# Interface edits in a nanobody designed against a DUF4327 protein

The target is a DUF4327 family protein from Oscillatoriales, with the sequence: MTQQVIHPMVKMQRQVRSLVESNLIKPSDSLWKIALLYGDEWPHWKKELLEFGFTTQDPISDLLAVEAWEEE

The starting binder is a nanobody (VHH), with the sequence: QVQLVESGGGLVQAGGSLRLSCGASGTGYNVNPNGWYRQASGKQRELVASISRKGRKAYADSVKGRFTISRDNAKNTVYLQMNSLKPEDTAVYYCKANDTNYDDALHYWGQGTQVTVSS

Computed backbone of the complex, before any changes:
């Protein structure tokens, strides 16, 4: 069994996907909506999104569409 | 006004390759091209790949393993190498950039370049 290495953005995706599956947010919602879920941690997660080229006006579906995250 | 200029699209047979390029024109060094999206006829625009200024990359499931995003920071240009093309990849491909000013909530789209993959 391969041990999974969890990229920080995969962790965010999982948290956000769980909220979508629970109907608390929609894939069409703006990424801004997840700021309310992170409170004091939002500045960190906003920075991570921006580093990968997402803006807070982008839909949540763009974040959830990512299958591979690569560091360089 | 900033303009993003895409190039490299065209008609190609399935299994073939294309390389797309996107650069910012004008005097706006604040503009950071950082991603590719595509829109097939009758469908919503969808993420293909994104890349940060430091080379961190994200890929959509549908293109993982076949497409590679890259950038040349000296030219402020992003590229999309598309290999093993399929008819399902037929779409208009759009470059996206964000504004690197103090508030990074803004983004810009290019005019689009058509990619057509024949079976």
């Amino acid at each position: 069994m391969t041990q999974q290495v969890i990229h920080p953005m995969v962790k965010m995706q999982r948290q956000v996907r769980s909220l979508v599956e629970s109907n608390l947010i929609k894939p069409s919602d703006s990424l801004w909506k997840i700021a309310l879920l992170y409170g004091d941690e939002w500045p960190h997660w906003k920075k991570e999104l921006l580093e990968f080229g997402f803006t807070t006006q982008d839909p949540i579906s763009d974040l959830l569409a990512v299958e591979a995250w690569e560091e360089e | 006004q900033v303009q993003l200029v895409e190039s490299g699209g065209g008609l190609v047979q399935a299994g073939g390759s294309l390389r797309l390029s996107c650069g910012a024109s004008g005097t706006g060094y604040n503009v950071n091209p950082n991603g590719w999206y595509r829109q097939a006829s009758g469908k919503q625009r969808e993420l293909v790949a994104s890349i940060s200024r430091k080379g961190r990359k994200a890929y959509a499931d549908s293109v993982k393993g076949r497409f590679t995003i890259s950038r040349d920071n000296a030219k402020n240009t992003v590229y999309l190498q598309m290999n093993s093309l399929k008819p399902e990849d037929t779409a208009v491909y759009y470059c996206k950039a964000n504004d690197t000013n103090y508030d990074d909530a803004l983004h810009y789209w290019g005019q689009g370049t058509q990619v057509t993959v024949s079976s």

Residues are numbered sequentially along each chain, without an antibody scheme. All structures are models, and whether an edit strengthens, weakens or maintains binding is computed, not measured.

The site is acidic, with Asp58, Asp62 and several glutamates alongside the nonpolar Leu50, Phe52, Phe54, Val66 and Trp69. In the starting model, the binder's CDR2 lies against target Glu51 and Phe52 and pairs its backbone with the strand from Glu67 to Glu70. CDR3 meets target Leu50, Thr55 and Asp58, while framework Leu47 rests on target Phe54. Each step edits the best design so far, and only improvements are carried forward.

## CDR2 beside the target strand

Arg56Met with Ala58Leu is predicted to destabilize the complex greatly. Arg56 originally forms salt bridges with target Glu48 and Glu71 and lies against Phe52, while Ala58 sits against target Val66 and Trp69. The variant cannot be placed reliably, so lost charge and added bulk are both only possible causes.

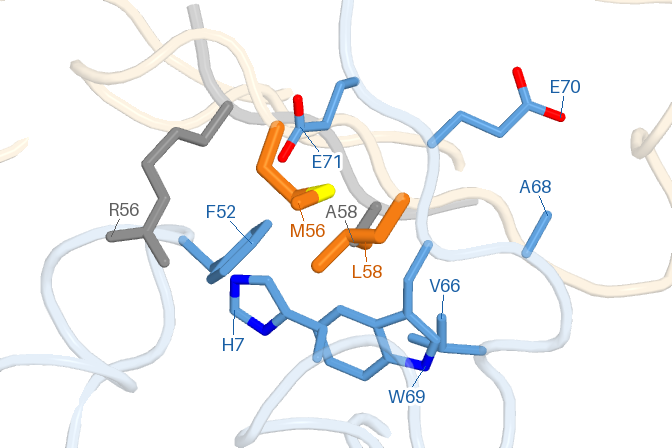
Arg56Met and Ala58Leu near target Phe52, Val66, Trp69 and Glu71, with old side chains gray, new ones orange and target residues blue. These views use one predicted model apiece and draw its polar contacts as dashes; only those that persist from model to model count as bonds in the text.

The variant carrying Arg56Thr and Lys57His is expected to be a far weaker binder. Lys57 hydrogen-bonds to target Glu70 backbone to backbone, which histidine could also do, whereas threonine lacks arginine's reach and charge. This suggests position 56 as the cause, but no dependable model confirms it.

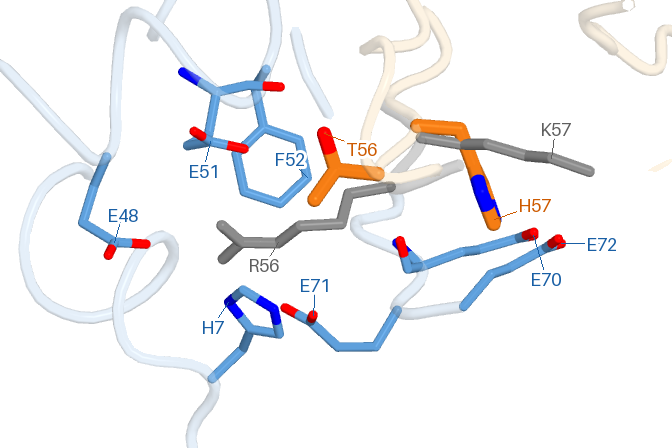
Arg56Thr and Lys57His, laid onto the earlier pose, near target Glu48, Phe52, Glu70 and Glu71.

With Ala58Arg alone, the nanobody is predicted to bind much more weakly. Its placement is uncertain, but the space that alanine's methyl group occupies beside target Val66 and Trp69 probably cannot take a long, charged side chain, however acidic the wider surface.

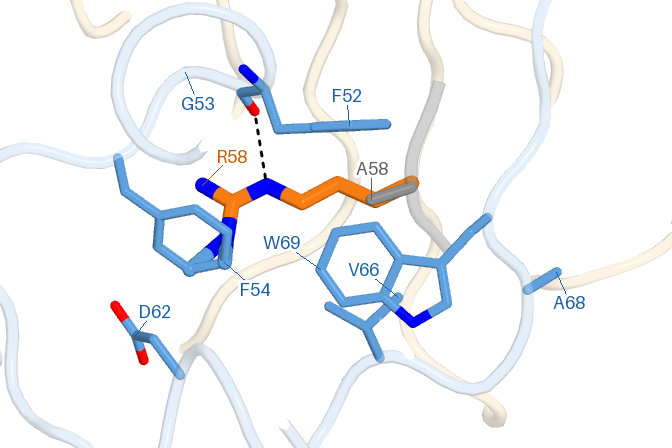
Ala58Arg near target Phe52, Phe54, Val66 and Trp69.

## CDR2 and CDR3 around target Phe52 and Gly53

Lys54Ser with Asn98Thr is predicted to stabilize the complex, and both edits are carried forward. Position 54 in CDR2 only grazes target Glu51 and Glu72, before and after. In CDR3, Asn98 scarcely reaches the target, whereas Thr98 settles against Leu50 and Gly53. Binder Lys96 gains a hydrogen bond to the Gly53 backbone and Ala105 meets Leu50, although Tyr37 and Ser52 lose hydrogen bonds to the target. Threonine's methyl group may suit this nonpolar patch, but neither edit is tested alone.

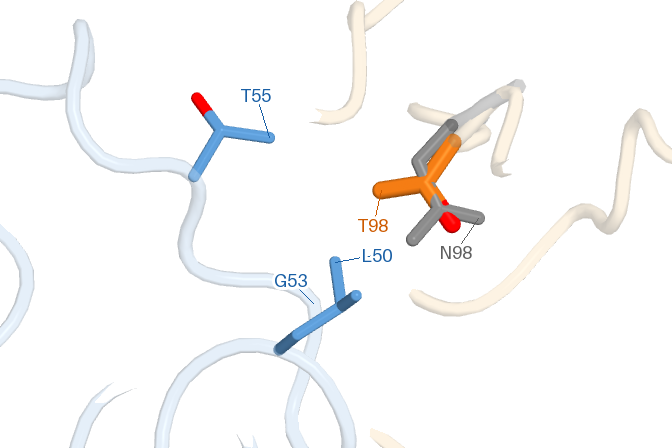
Asn98Thr near target Leu50, Gly53 and Thr55.

Combining Ser50Asn and Lys57Glu gives what is expected to be a far weaker binder. Asn50 keeps serine's hydrogen bond to the target Phe52 backbone and also presses on Gly53, while binder Thr98 loses its contact with Leu50 and Gly53. Glu57 retains the backbone pairing but brings a negative charge close to target Glu70. Crowding and repulsion may both contribute.

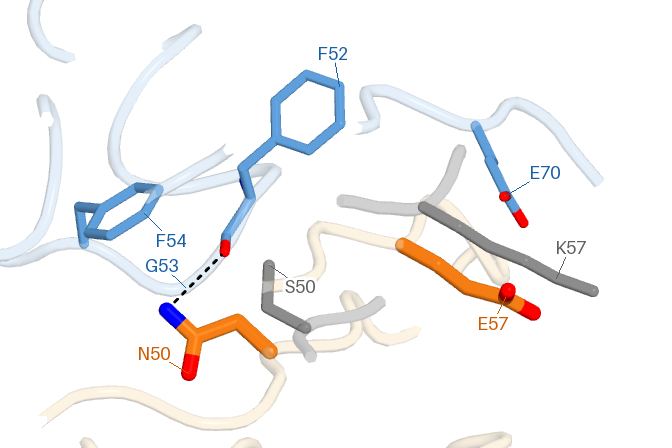
Ser50Asn and Lys57Glu near target Phe52, Gly53, Phe54 and Glu70.

Ala58Ile is predicted to destabilize the complex severely. Alanine here touches target Phe52, Val66 and Trp69, and isoleucine keeps these neighbors and adds Phe54. The contacts alone do not explain the loss. A branched side chain may simply be too large for this space, even though its chemistry matches.

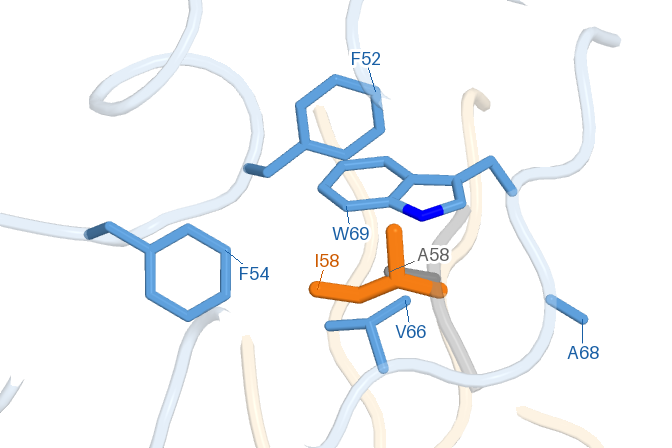
Ala58Ile among target Phe52, Phe54, Val66 and Trp69.

After Arg56Gln and Ala58Val, the design is predicted to bind far more weakly. No reliable arrangement of the complex emerges. Glutamine cannot replace the salt bridges to target Glu48 and Glu71, and valine, branched like isoleucine, may crowd Val66 and Trp69.

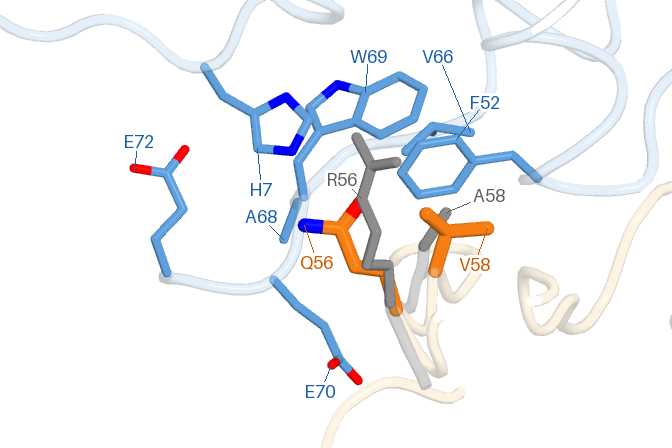
Arg56Gln and Ala58Val near target Phe52, Val66 and Trp69.

The Ser50Gly variant is expected to be a much weaker binder. Glycine removes the hydroxyl that bonds to the target Phe52 backbone and makes CDR2 more flexible. Either effect could matter, and the model is too uncertain to distinguish them.

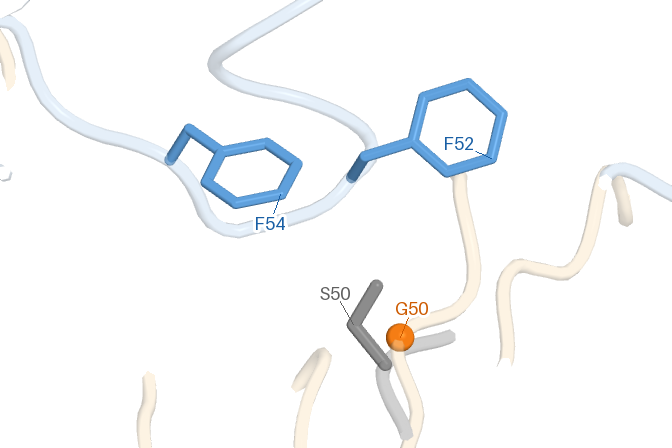
Ser50Gly near target Phe52 and Phe54.

Together, Lys96Ala and Asp104Ala are predicted to destabilize the complex greatly. In CDR3 of the best design so far, Lys96 forms a salt bridge with target Asp58 and bonds to the Gly53 backbone, while Asp104 pairs with target Lys46. Alanine can supply none of this. The variant has no trustworthy pose, and the share of each edit is unknown.

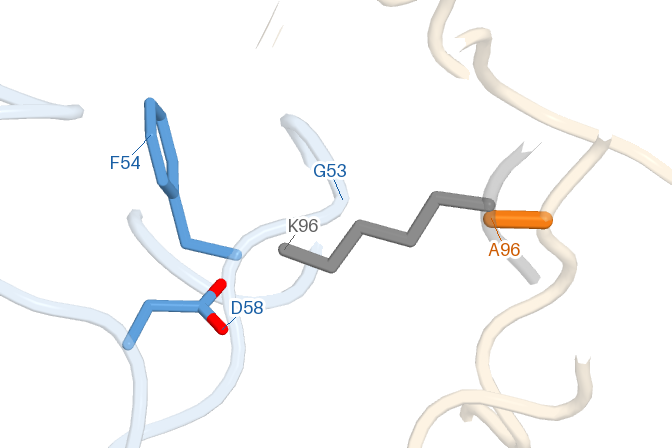
Lys96Ala near target Gly53, Phe54 and Asp58.

## CDR2 and the surrounding glutamates

Lys57Arg is predicted to leave binding about unchanged, so lysine stays. The backbone bond to target Glu70 persists and arginine adds a salt bridge to Glu72, while binder Lys64 loses contact with target Glu67. A salt bridge at the target's chain end, probably mobile and solvated, may be worth little.

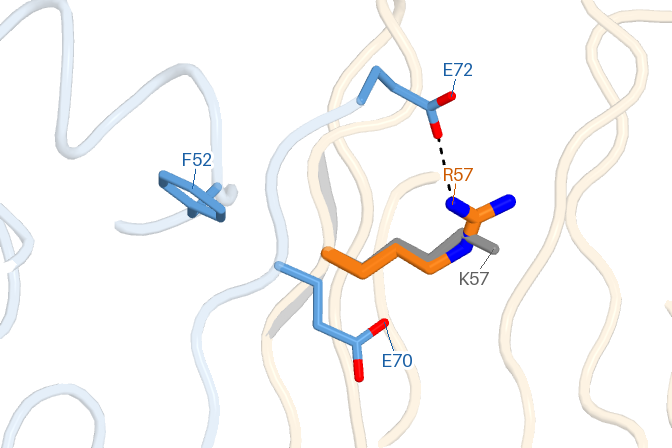
Lys57Arg near target Phe52, Glu70 and Glu72.

With Ser50Phe and Arg53His, the nanobody is predicted to bind much more weakly. Arg53 only brushes target Glu51, whereas phenylalanine puts a large ring where serine bonds to the target Phe52 backbone. Position 50 is the likelier cause, though the variant cannot be positioned with confidence.

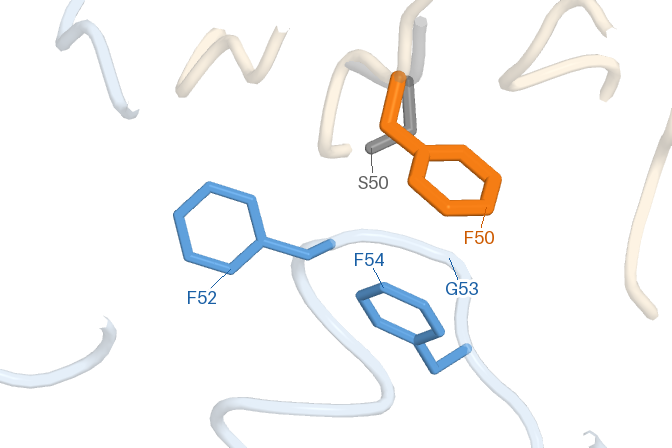
Ser50Phe near target Phe52, Gly53 and Phe54.

The step pairing Ser50Leu with Arg56Met is expected to yield a far weaker binder. Leu50 lies against target Phe52 and Phe54, and Met56 against His7, Phe52 and Glu71, but serine's hydrogen bond and arginine's salt bridges are gone. Nonpolar contact appears to be a poor substitute, even with a new salt bridge from binder Lys57 to target Glu72.

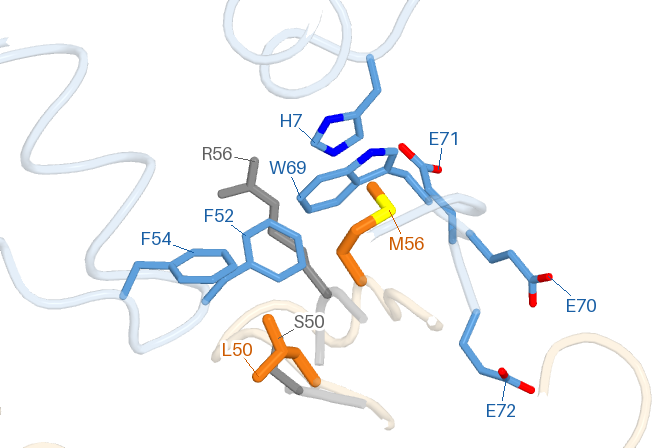
Ser50Leu and Arg56Met near target His7, Phe52, Phe54 and Glu71.

Arg53Lys with Arg56Trp is predicted to destabilize the complex strongly. Lys53 rests on target Glu51, and Trp56 spreads across Val5, His7, Phe52 and Trp69 to Glu71. This broad contact offers no charge to target Glu48 or Glu71, a lack shared by every replacement tried at position 56 and a plausible reason for the loss.

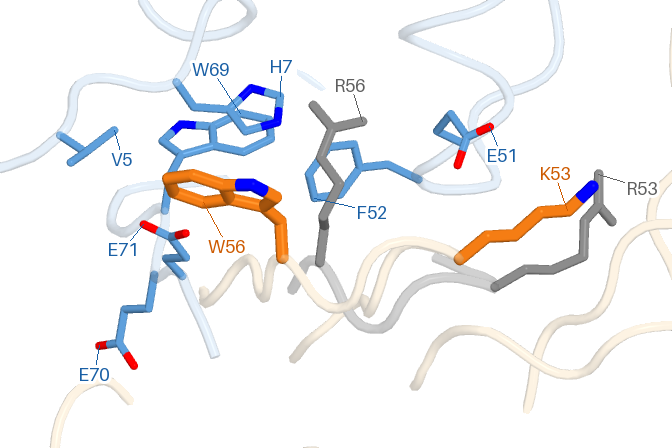
Arg53Lys and Arg56Trp near target His7, Glu51, Phe52, Trp69 and Glu71.

A design with Ser52Asp and Gly55Tyr is predicted to bind more weakly. Asp52 touches target Glu51 as serine does, but sets like charges side by side. Tyr55 leans on target Glu72, which glycine hardly reaches, and binder Arg56 loses its salt bridge to Glu71. Repulsion or a disturbed loop could account for the result.

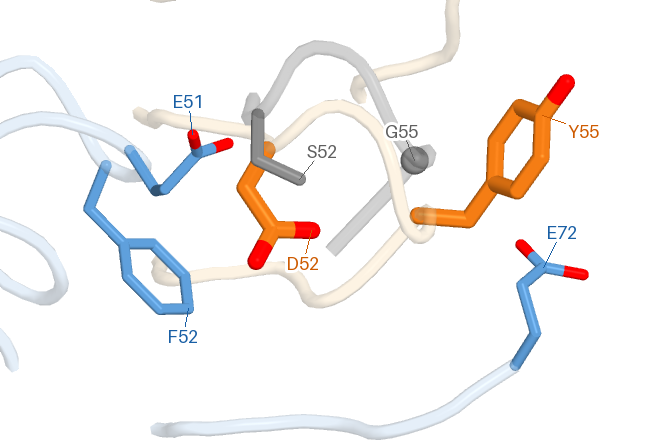
Ser52Asp and Gly55Tyr near target Glu51, Phe52 and Glu72.

## The CDR loops facing target Leu50 to Thr55

With Pro33Ala and Asn34Met, the nanobody is predicted to bind more tightly, and both CDR1 edits are kept. Pro33 has no steady contact, and Ala33 only skims target Leu50 to Gly53. Met34 gives up asparagine's faint contact with Gly53. The contacts do not explain the gain, which may arise within the binder. The salt bridge from binder Asp104 to target Lys46 also disappears, suggesting that it is dispensable.

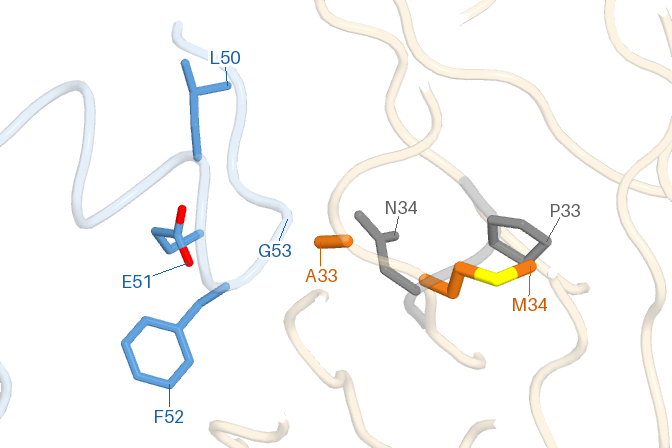
Pro33Ala and Asn34Met, with the old binder laid onto the new pose, near target Leu50, Glu51, Phe52 and Gly53.

Ala58Ile with Thr98Asp is predicted to destabilize the complex greatly. Ile58 adds target Phe52 and Phe54 to alanine's neighbors, while binder Leu47 loses its hold on Phe54, which is consistent with crowding. Asp98 still touches target Gly53 but brings negative charge to an acidic site. The earlier step with Ala58Ile alone suggests that isoleucine could suffice for the loss.

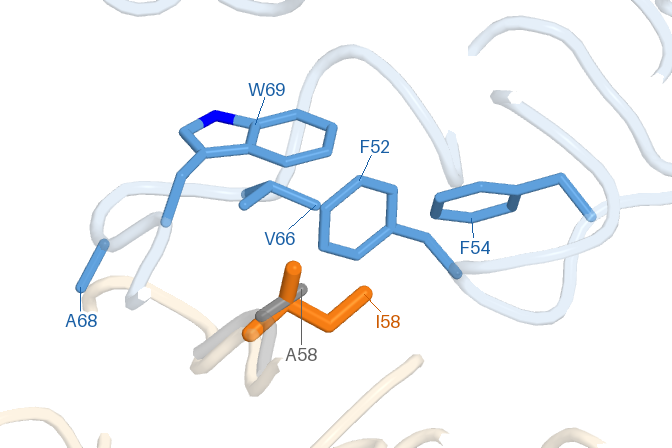
Ala58Ile beside target Phe52, Phe54, Val66 and Trp69.

The variant with Ala33Pro and His107Ser is expected to be a weaker binder. The restored proline contacts target Gly53, and binder Thr98 no longer does. In CDR3, His107 lies on target Thr55 and hydrogen-bonds to Asp58, whereas the shorter serine only just reaches Thr55. Either edit could be responsible.

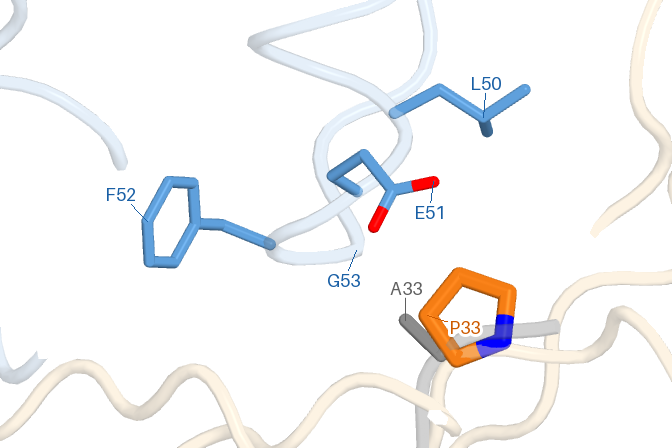
Ala33Pro near target Leu50, Glu51, Phe52 and Gly53.

## Backbone pairing at target Glu67 and Ala68

Tyr59Thr is predicted to stabilize the complex and is carried forward. Threonine keeps this CDR2 position's backbone bonds to target Glu67 and Ala68 but gives up the ring's contact with Ala68 and Glu70. Binder Lys57 now lies against Glu70, framework Lys64 against Glu67, and Asp61 gains a backbone bond to target Ala65. A smaller residue that favors strand geometry may let the chains pair more closely.

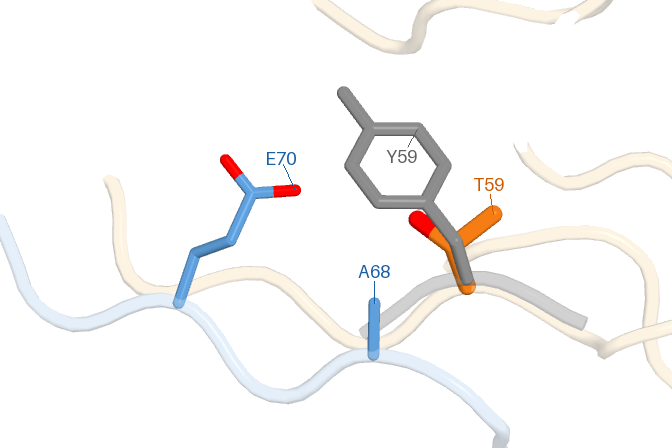
Tyr59Thr near target Ala68 and Glu70.

After Thr59Tyr and Leu106Ile, the design is predicted to bind more weakly. The ring returns to target Ala68 and Glu70, while binder Lys57 loses its packing on Glu70 and Thr98 leaves Gly53. Position 106 in CDR3 makes no lasting target contact with either side chain. Given the preceding step, tyrosine is the probable cause.

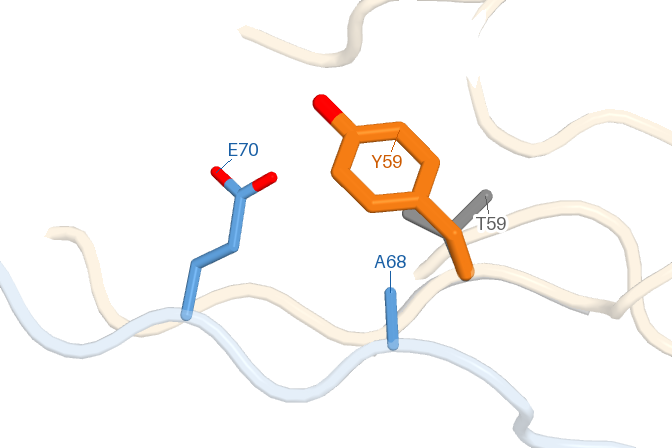
Thr59Tyr near target Ala68 and Glu70.

## The interface as a whole

The best design overall carries Pro33Ala, Asn34Met, Lys54Ser, Tyr59Thr and Asn98Thr. It is predicted to bind far more tightly than the starting nanobody, and its interface is modelled with confidence.

Its sequence is: QVQLVESGGGLVQAGGSLRLSCGASGTGYNVNAMGWYRQASGKQRELVASISRSGRKATADSVKGRFTISRDNAKNTVYLQMNSLKPEDTAVYYCKATDTNYDDALHYWGQGTQVTVSS

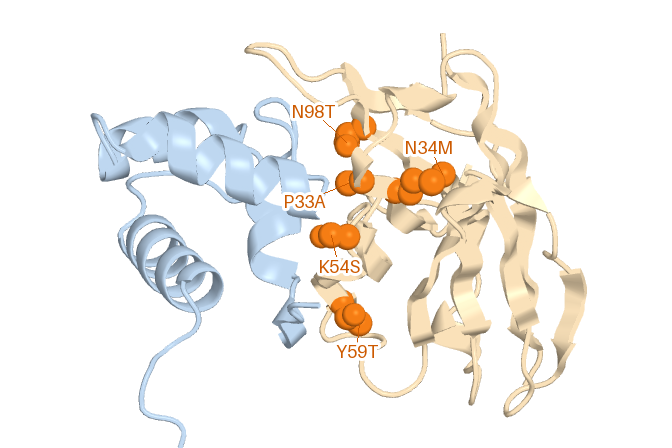
The whole final complex, with the target pale blue, the binder pale orange and side chains that differ from the start as orange spheres.

The predictions favor a binder whose CDR2 fits closely against the target strand, with backbone bonds from positions 57 and 59 and from framework Asp61. Position 57 accepts lysine or arginine, and threonine does better than tyrosine at 59. Position 58 calls for a small alanine against target Val66 and Trp69, and position 50 for a serine bonded to the Phe52 backbone. Arginine appears preferred at 56, where it reaches target Glu48 and Glu71, although it is only ever replaced alongside another edit.

In CDR3, the models favor Lys96 facing target Asp58, Thr98 on Gly53 and His107 on Thr55. These preferences, like those for binder Ala33, Met34 and Ser54, rest on paired edits. The predictions argue against added bulk at 50 or 58, glycine at 50, a neutral residue at 56 and new acidic side chains near the target's carboxylates. On this surface, a close backbone fit and well-placed polar groups appear to count for more than extra hydrophobic contact.